# Nanobody design against Chryseobacterium CsbD

Target, general stress protein CsbD from Chryseobacterium (possibly a single domain): METNHNRPRIPFKITGDWKTQSKQLKEKFSVLTDWDLLFTEGKERELIEKVGNRLRKNREEVIDLLKYMNLSSI

Starting nanobody, numbered sequentially along the chain: QVQLQESGGGSVQAGGSLTLSCAASGYTFSSLIMGWFRQAPGKENEGVAAISAFLGLTTYADSVKGRFTISRDNAKDTVYLRMNSLKPEDTAIYYCASVDVRDDSSNEYQYWGQGTQVTVSS

Backbone model:
Amino acid sequence: METNHNRPRIPFKITGDWKTQSKQLKEKFSVLTDWDLLFTEGKERELIEKVGNRLRKNREEVIDLLKYMNLSSI
Amino acid sequence: QVQLQESGGGSVQAGGSLTLSCAASGYTFSSLIMGWFRQAPGKENEGVAAISAFLGLTTYADSVKGRFTISRDNAKDTVYLRMNSLKPEDTAIYYCASVDVRDDSSNEYQYWGQGTQVTVSS
């Protein structure tokens, strides 16, 4: 792989069954509302901001949570 | 870029215990979501346990809940799988795997170890 100091960053993308993942998130974090978890494909930034604001977590922590939930769902 | 090496496998009798370790090398261990997988002869690879990078969240396959515990030590760049009450059905090659939270392009486990054999005899 070629090393490049201007490597583009690809936006984080929600994959898999969001309905199941969002239900599991509400079970783990009862403070999350349906509004916090309302998601339209392509609107990952807005989802991350809403969840981060509700849970008082930064962007990396929310992405950790979302990737972890995605990797753990069937 | 990330290299993973499992250790701690071996042979035990049913009811016994083992602890597996997975040492990571690279610059980014603390940002890795870590998982353990296993593959028994003639079966597909299956997820066993996972631990989040920053949040301390853990999950387990139903078949191992209450018996296995995943943990991490960021100071040693190592993830562990403590396996108690082992059954013959737990016999498999166990693999650790990782995905970097900071790699926005990846939502699947990218880096895999070579595996360590666990054999549980009745």

All structures and binding outcomes here are computed, and none comes from an assay.

## 1. I51L and D103W

The starting nanobody is the first template. Its Ile51 (CDR2) grazes target Tyr68, and Asp103 (CDR3) forms a backbone hydrogen bond with target Lys67. With I51L and D103W, predicted affinity decreases sharply. The variant cannot be placed reliably on the target, leaving the cause unclear.

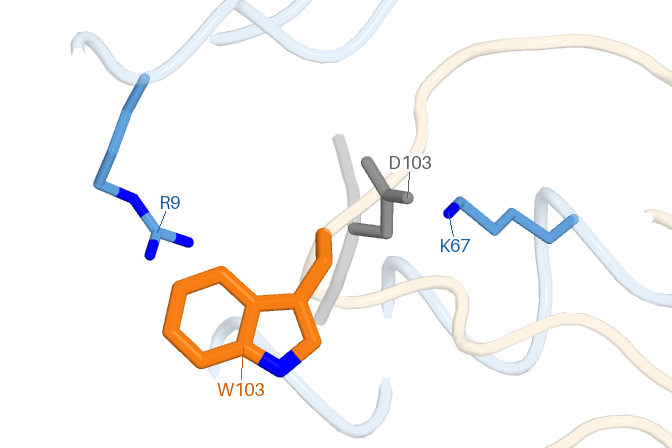
D103W overlaid on the template's pose near target Arg9 and Lys67, with the old side chain gray, the new one orange and target residues blue. In every panel, a dashed line is a polar contact in that particular model; some don't hold up in repeat predictions, and the text doesn't count them.

## 2. F54I and D104S

F54I changes a CDR2 residue lying against target Glu60, Glu61 and Asp64. D104S removes CDR3 salt bridges to target Arg9 and Arg59, beside Pro11 and Phe12. The pair comes out behind in the prediction. Ile54 keeps the old contacts, whereas Ser104 touches only target Ile10, so the smaller, uncharged side chain at 104 is the likelier cause.

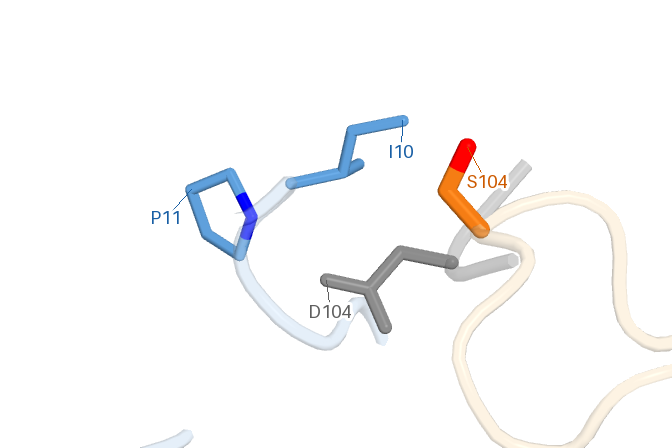
D104S by target Ile10 and Pro11, with the old binder overlaid on the new pose.

## 3. S52N and D103P

Binder Ser52 rests against target Tyr68, and Asp103 bonds through its backbone to target Lys67. S52N with D103P gives a much poorer predicted binder. No trustworthy pose emerges. Proline may distort CDR3, or asparagine may crowd Tyr68.

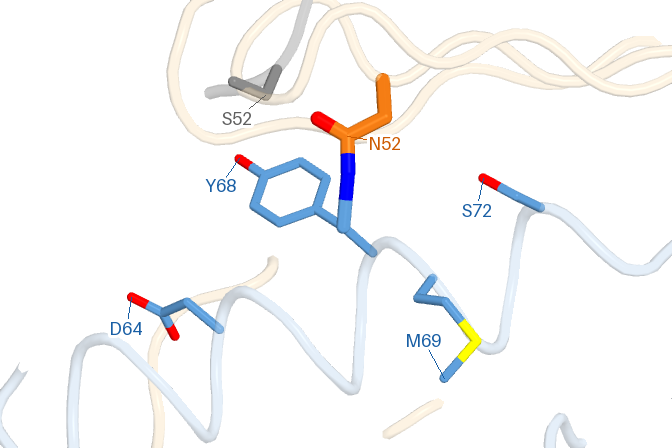
S52N near target Asp64, Tyr68, Met69 and Ser72.

## 4. I51Y

I51Y enlarges a binder residue that only brushes target Tyr68. It is expected to reduce affinity greatly, and the complex is too uncertain to interpret. This position usually faces the nanobody core, so changing it may disturb the support for CDR2.

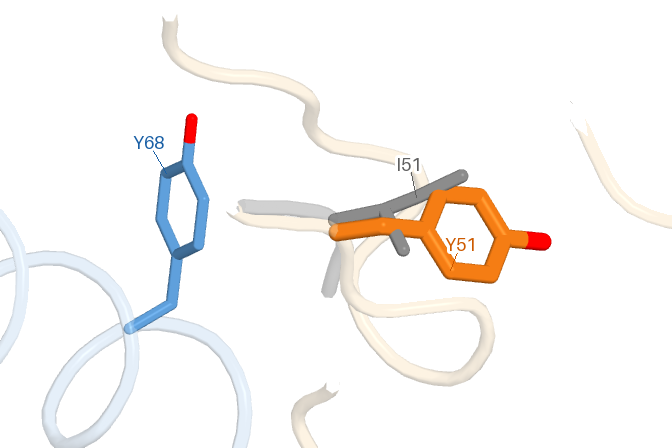
I51Y overlaid on the template's pose, near target Tyr68.

## 5. I33T and A50T

Binder Ile33 (CDR1) sits against target Lys67, Tyr68 and Leu71, while Ala50 (CDR2) hardly reaches Tyr68. Together, I33T and A50T fall far behind in the prediction. Both threonines make only glancing contact. Losing Ile33's hydrophobic cover of the helix is a plausible cause, though neither mutation is tested alone.

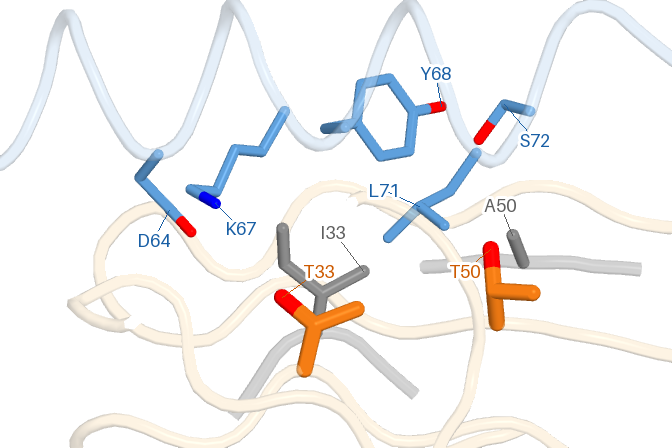
I33T and A50T near target Asp64, Lys67, Tyr68, Leu71 and Ser72.

## 6. A50Y and L55D

A50Y enlarges the small binder residue near target Tyr68, and L55D replaces a leucine touching target Lys57, Glu61 and Leu65. Predicted affinity is essentially unchanged, and the template stays. Tyr50 reaches target Tyr68 and Ser72. Asp55 forms a salt bridge with target Lys57 but sits near the like charge of Asp64, so gains and costs may cancel.

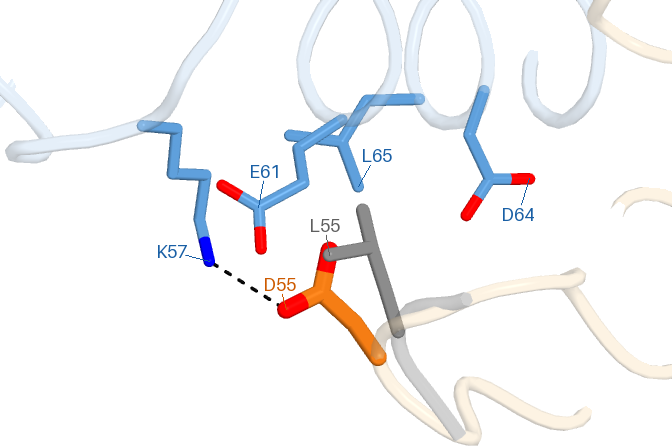
L55D among target Lys57, Glu61, Asp64 and Leu65.

## 7. V101N and S105N

In CDR3, Val101 lies against target Ile63 and Asp64, and Ser105 touches target Ile10. V101N plus S105N is expected to reduce affinity severely. There is no dependable pose to inspect, but a polar amide may be a poor partner for Ile63.

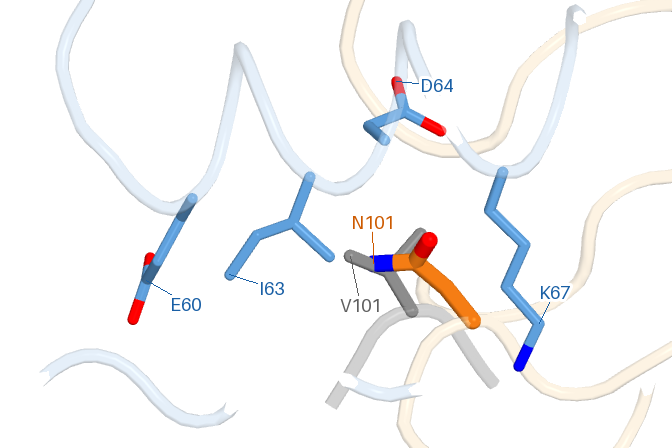
V101N near target Glu60, Ile63, Asp64 and Lys67.

## 8. T58A and D104F

T58A alters a CDR2 residue whose backbone bonds to target Tyr68. D104F replaces the aspartate paired with target Arg9 and Arg59. Predicted affinity increases, and this variant becomes the template. Ala58 keeps the backbone bond, while Phe104 nestles among target Ile10, Pro11, Phe12 and Ile63. Covering that nonpolar patch may outweigh the salt bridges, although this step cannot separate the two mutations.

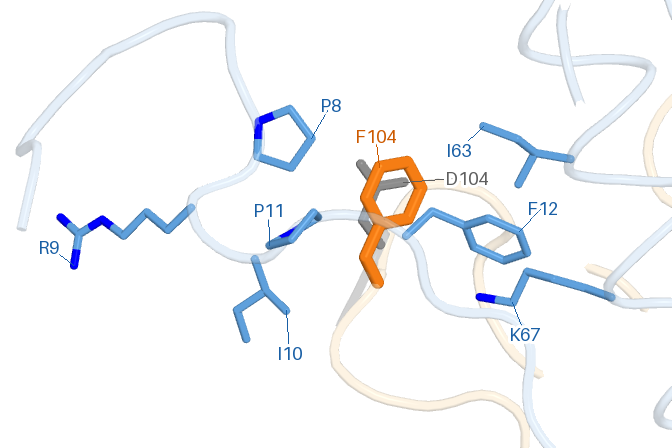
D104F near target Pro8, Arg9, Ile10, Pro11, Phe12, Ile63 and Lys67.

## 9. L57P

L57P replaces a CDR2 leucine that now touches target Lys28 and Tyr68. The result is a far poorer predicted binder. Pro57 retains Tyr68 and trades Lys28 for Leu65. That modest shift hardly explains the loss, so proline may be straining the binder's backbone.

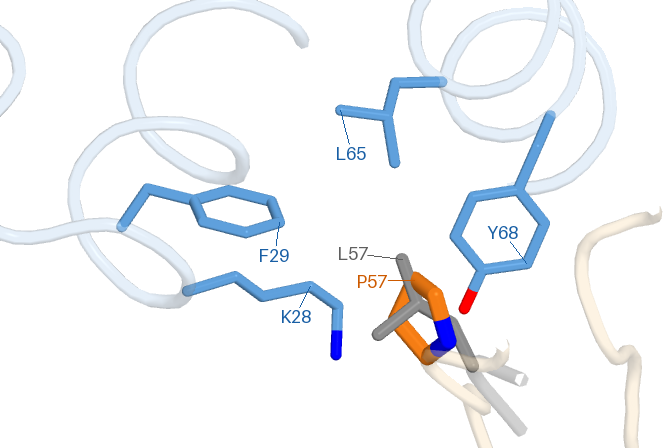
L57P near target Lys28, Phe29, Leu65 and Tyr68.

## 10. S106A

S106A removes the hydroxyl from a CDR3 residue with a backbone bond to target Lys67. Predicted affinity decreases. That bond survives, but neighboring Asn107 loses its hydrogen bonds to target Thr15 and the Lys13 backbone. The serine may help hold this part of the loop in position.

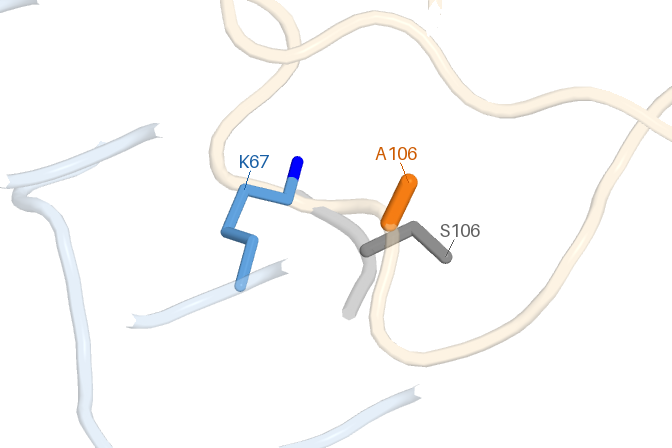
S106A beside target Lys67.

## 11. Y109L

Y109L replaces the CDR3 ring resting on target Leu71. The variant comes out behind in the prediction. Leu109 still touches Leu71, so the contacts offer little explanation, though a flat ring may cover it better.

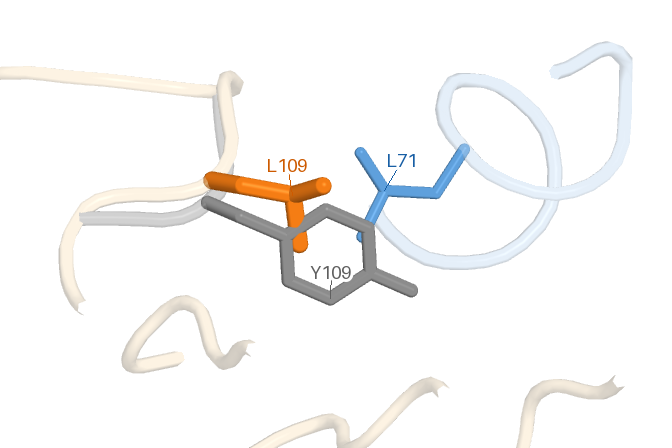
Y109L beside target Leu71.

## 12. D100W

D100W changes a CDR3 residue that engages target Lys67 through its backbone. Predicted affinity decreases steeply. The bond persists, and the tryptophan side chain finds no target partner. The damage may arise within the binder, where aspartate could be shaping the loop.

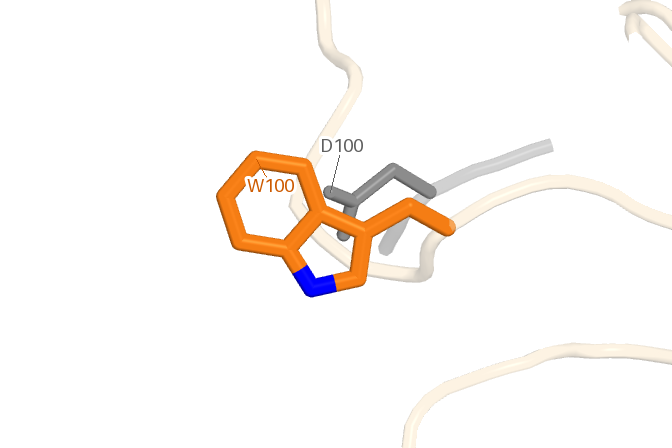
D100W, with no target residue near enough to draw.

## 13. A50F and N107L

A50F adds a ring where the binder skims target Tyr68. N107L replaces an asparagine hydrogen-bonded to target Lys13, Thr15 and Asn70. The combination is expected to reduce affinity. Leu107 merely touches Thr15, while Phe50 meets target Ser72 and Ile74, and binder Ile33 loses target Leu71. Either the missing bonds or the ring's bulk could be responsible.

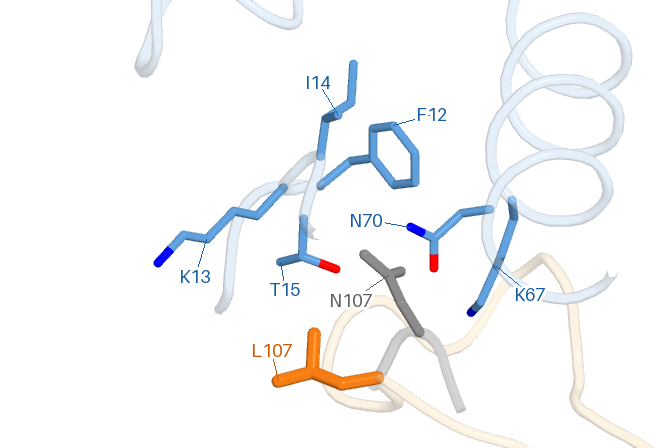
N107L near target Phe12, Lys13, Ile14, Thr15, Lys67 and Asn70.

## 14. A50I

A50I puts a branched side chain in place of the binder alanine that scarcely meets target Tyr68. It is a better predicted binder and becomes the template. Ile50 contacts target Tyr68 and Leu71, and binder Val99 now reaches Leu71 too. Isoleucine appears to fill a hydrophobic gap that alanine leaves open.

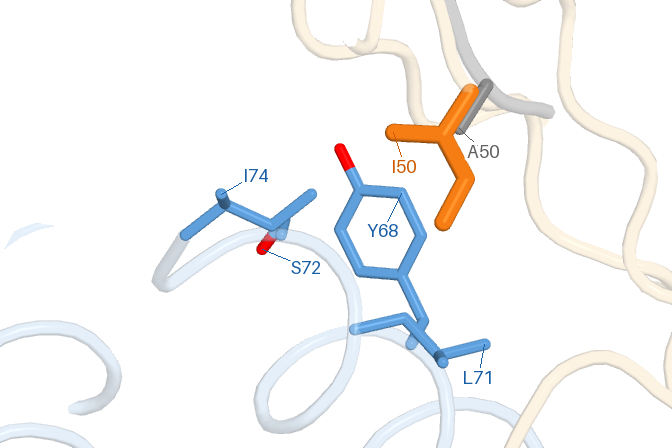
A50I near target Tyr68, Leu71, Ser72 and Ile74.

## 15. F104M

F104M replaces the binder ring set among target Ile10, Pro11, Phe12 and Ile63. The prediction is about level, so Phe104 stays. Methionine touches the same residues, suggesting that this patch needs nonpolar bulk but not necessarily a ring.

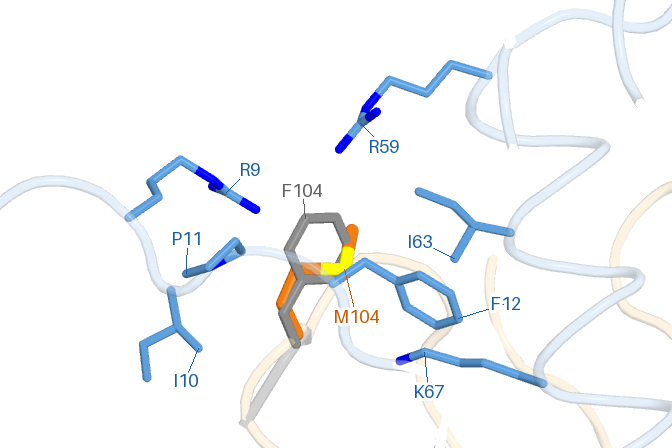
F104M near target Arg9, Ile10, Pro11, Phe12, Arg59, Ile63 and Lys67.

## 16. V99I and V101T

In CDR3, Val99 touches target Leu71, and Val101 touches target Ile63 and Asp64. With V99I and V101T, predicted affinity decreases. Ile99 meets target Lys67 instead of Leu71, and Thr101 keeps Asp64 but loses Ile63. Each gives up a hydrophobic partner, so either could contribute.

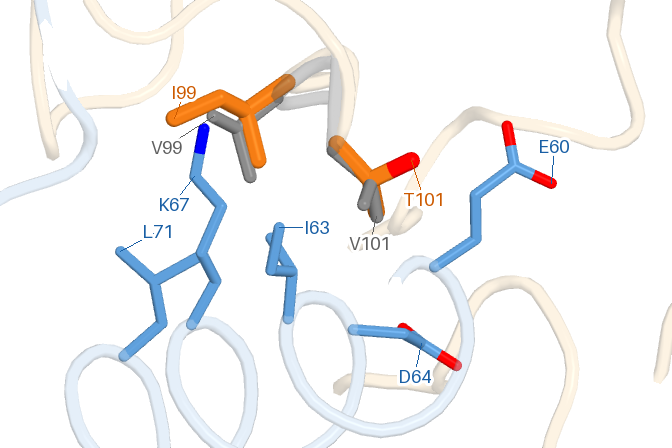
V101T and V99I near target Glu60, Ile63, Asp64, Lys67 and Leu71.

## 17. T59L and Y109F

Binder Thr59 hydrogen-bonds to target Tyr68 and touches Ser72, while Tyr109 covers target Leu71. T59L with Y109F leaves predicted affinity about the same, and the template is retained. Leu59 keeps the backbone bond and trades the side-chain bond for nonpolar contact with Tyr68. Phe109 still covers Leu71, so neither hydroxyl seems essential.

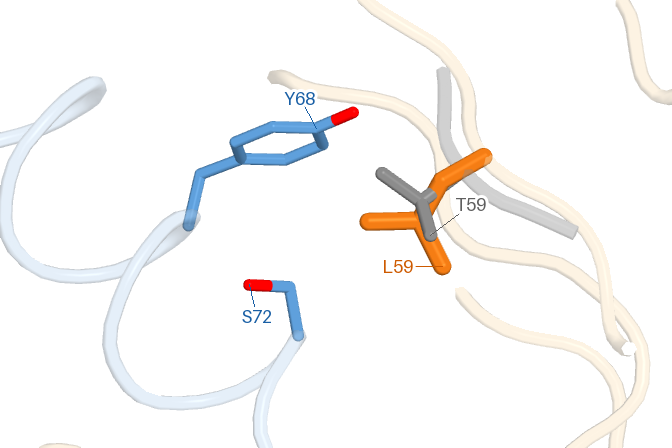
T59L beside target Tyr68 and Ser72.

## 18. F104D

F104D returns aspartate to the binder position facing target Ile10, Pro11, Phe12 and Ile63. This reversal is expected to reduce affinity. The salt bridges to target Arg9 and Arg59 return, but contact with Ile10 and Ile63 disappears. As a single mutation, it supports the inference that hydrophobic contact is worth more here than charge pairing.

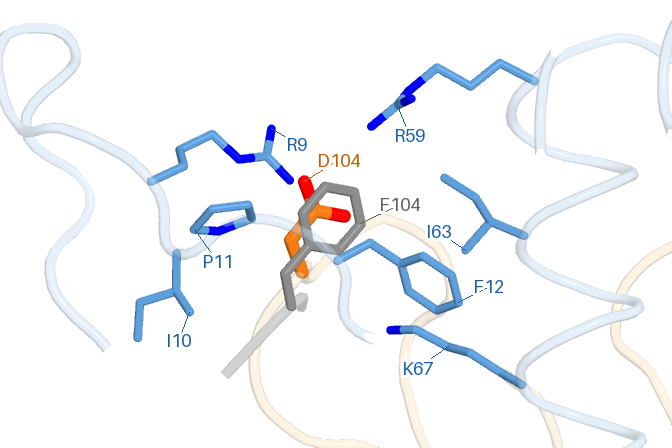
F104D near target Arg9, Ile10, Pro11, Phe12, Arg59, Ile63 and Lys67.

## 19. A58T and V99L

A58T restores threonine where the binder's backbone bonds to target Tyr68, and V99L lengthens the side chain touching target Leu71. The pair comes out ahead in the prediction and becomes the template. Thr58 keeps the same bond. Leu99 spans target Lys67 and Leu71, whereas Ile99 reached only Lys67. That reach may explain the gain, but a contribution from Thr58 cannot be excluded.

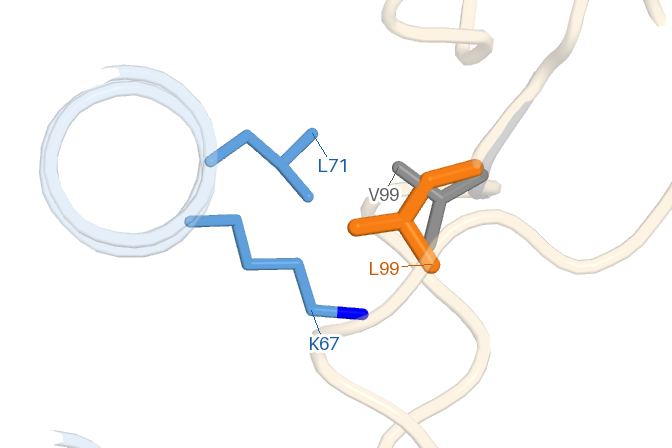
V99L beside target Lys67 and Leu71.

## Final design

The best design comes from step 19 and differs from the start by A50I, V99L and D104F. It is a far better predicted binder, with a confidently modelled interface.

Final sequence: QVQLQESGGGSVQAGGSLTLSCAASGYTFSSLIMGWFRQAPGKENEGVAIISAFLGLTTYADSVKGRFTISRDNAKDTVYLRMNSLKPEDTAIYYCASLDVRDFSSNEYQYWGQGTQVTVSS

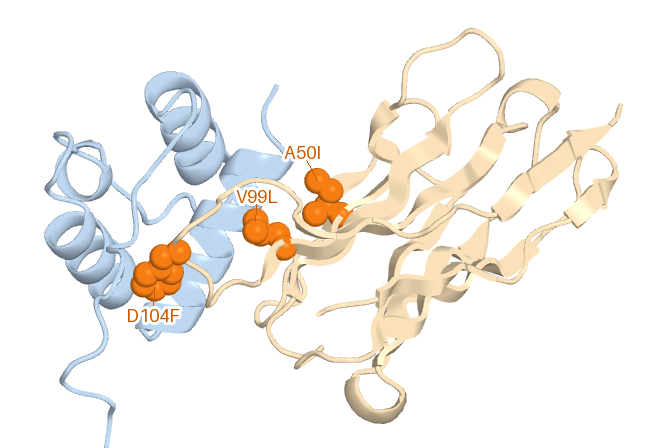
The final complex, with the target pale blue, the binder pale orange and side chains that differ from the start as orange spheres.

## What the target wants from a binder

The predictions favor hydrophobic cover on two parts of the target. The helical face bearing Lys67, Tyr68 and Leu71 suits aliphatic binder residues, here Ile33, Ile50 and Leu99, with an aromatic ring at 109. The patch of target Ile10, Pro11, Phe12 and Ile63 suits phenylalanine or methionine at binder position 104, with Val101 alongside.

Polar contacts surround these patches. The CDR2 backbone bonds to target Asp64 and Tyr68, and the CDR3 backbone to Lys67. Binder Asn107 reaches target Lys13, Thr15 and Asn70, apparently supported by Ser106.

The predictions argue against aspartate at binder position 104, despite the nearby arginines, and against Tyr51, Pro57, Trp100, Ala106 and Leu109. Polar replacements at 33 and 101 and changes at 103 also look unfavorable, though these appear only in paired mutations.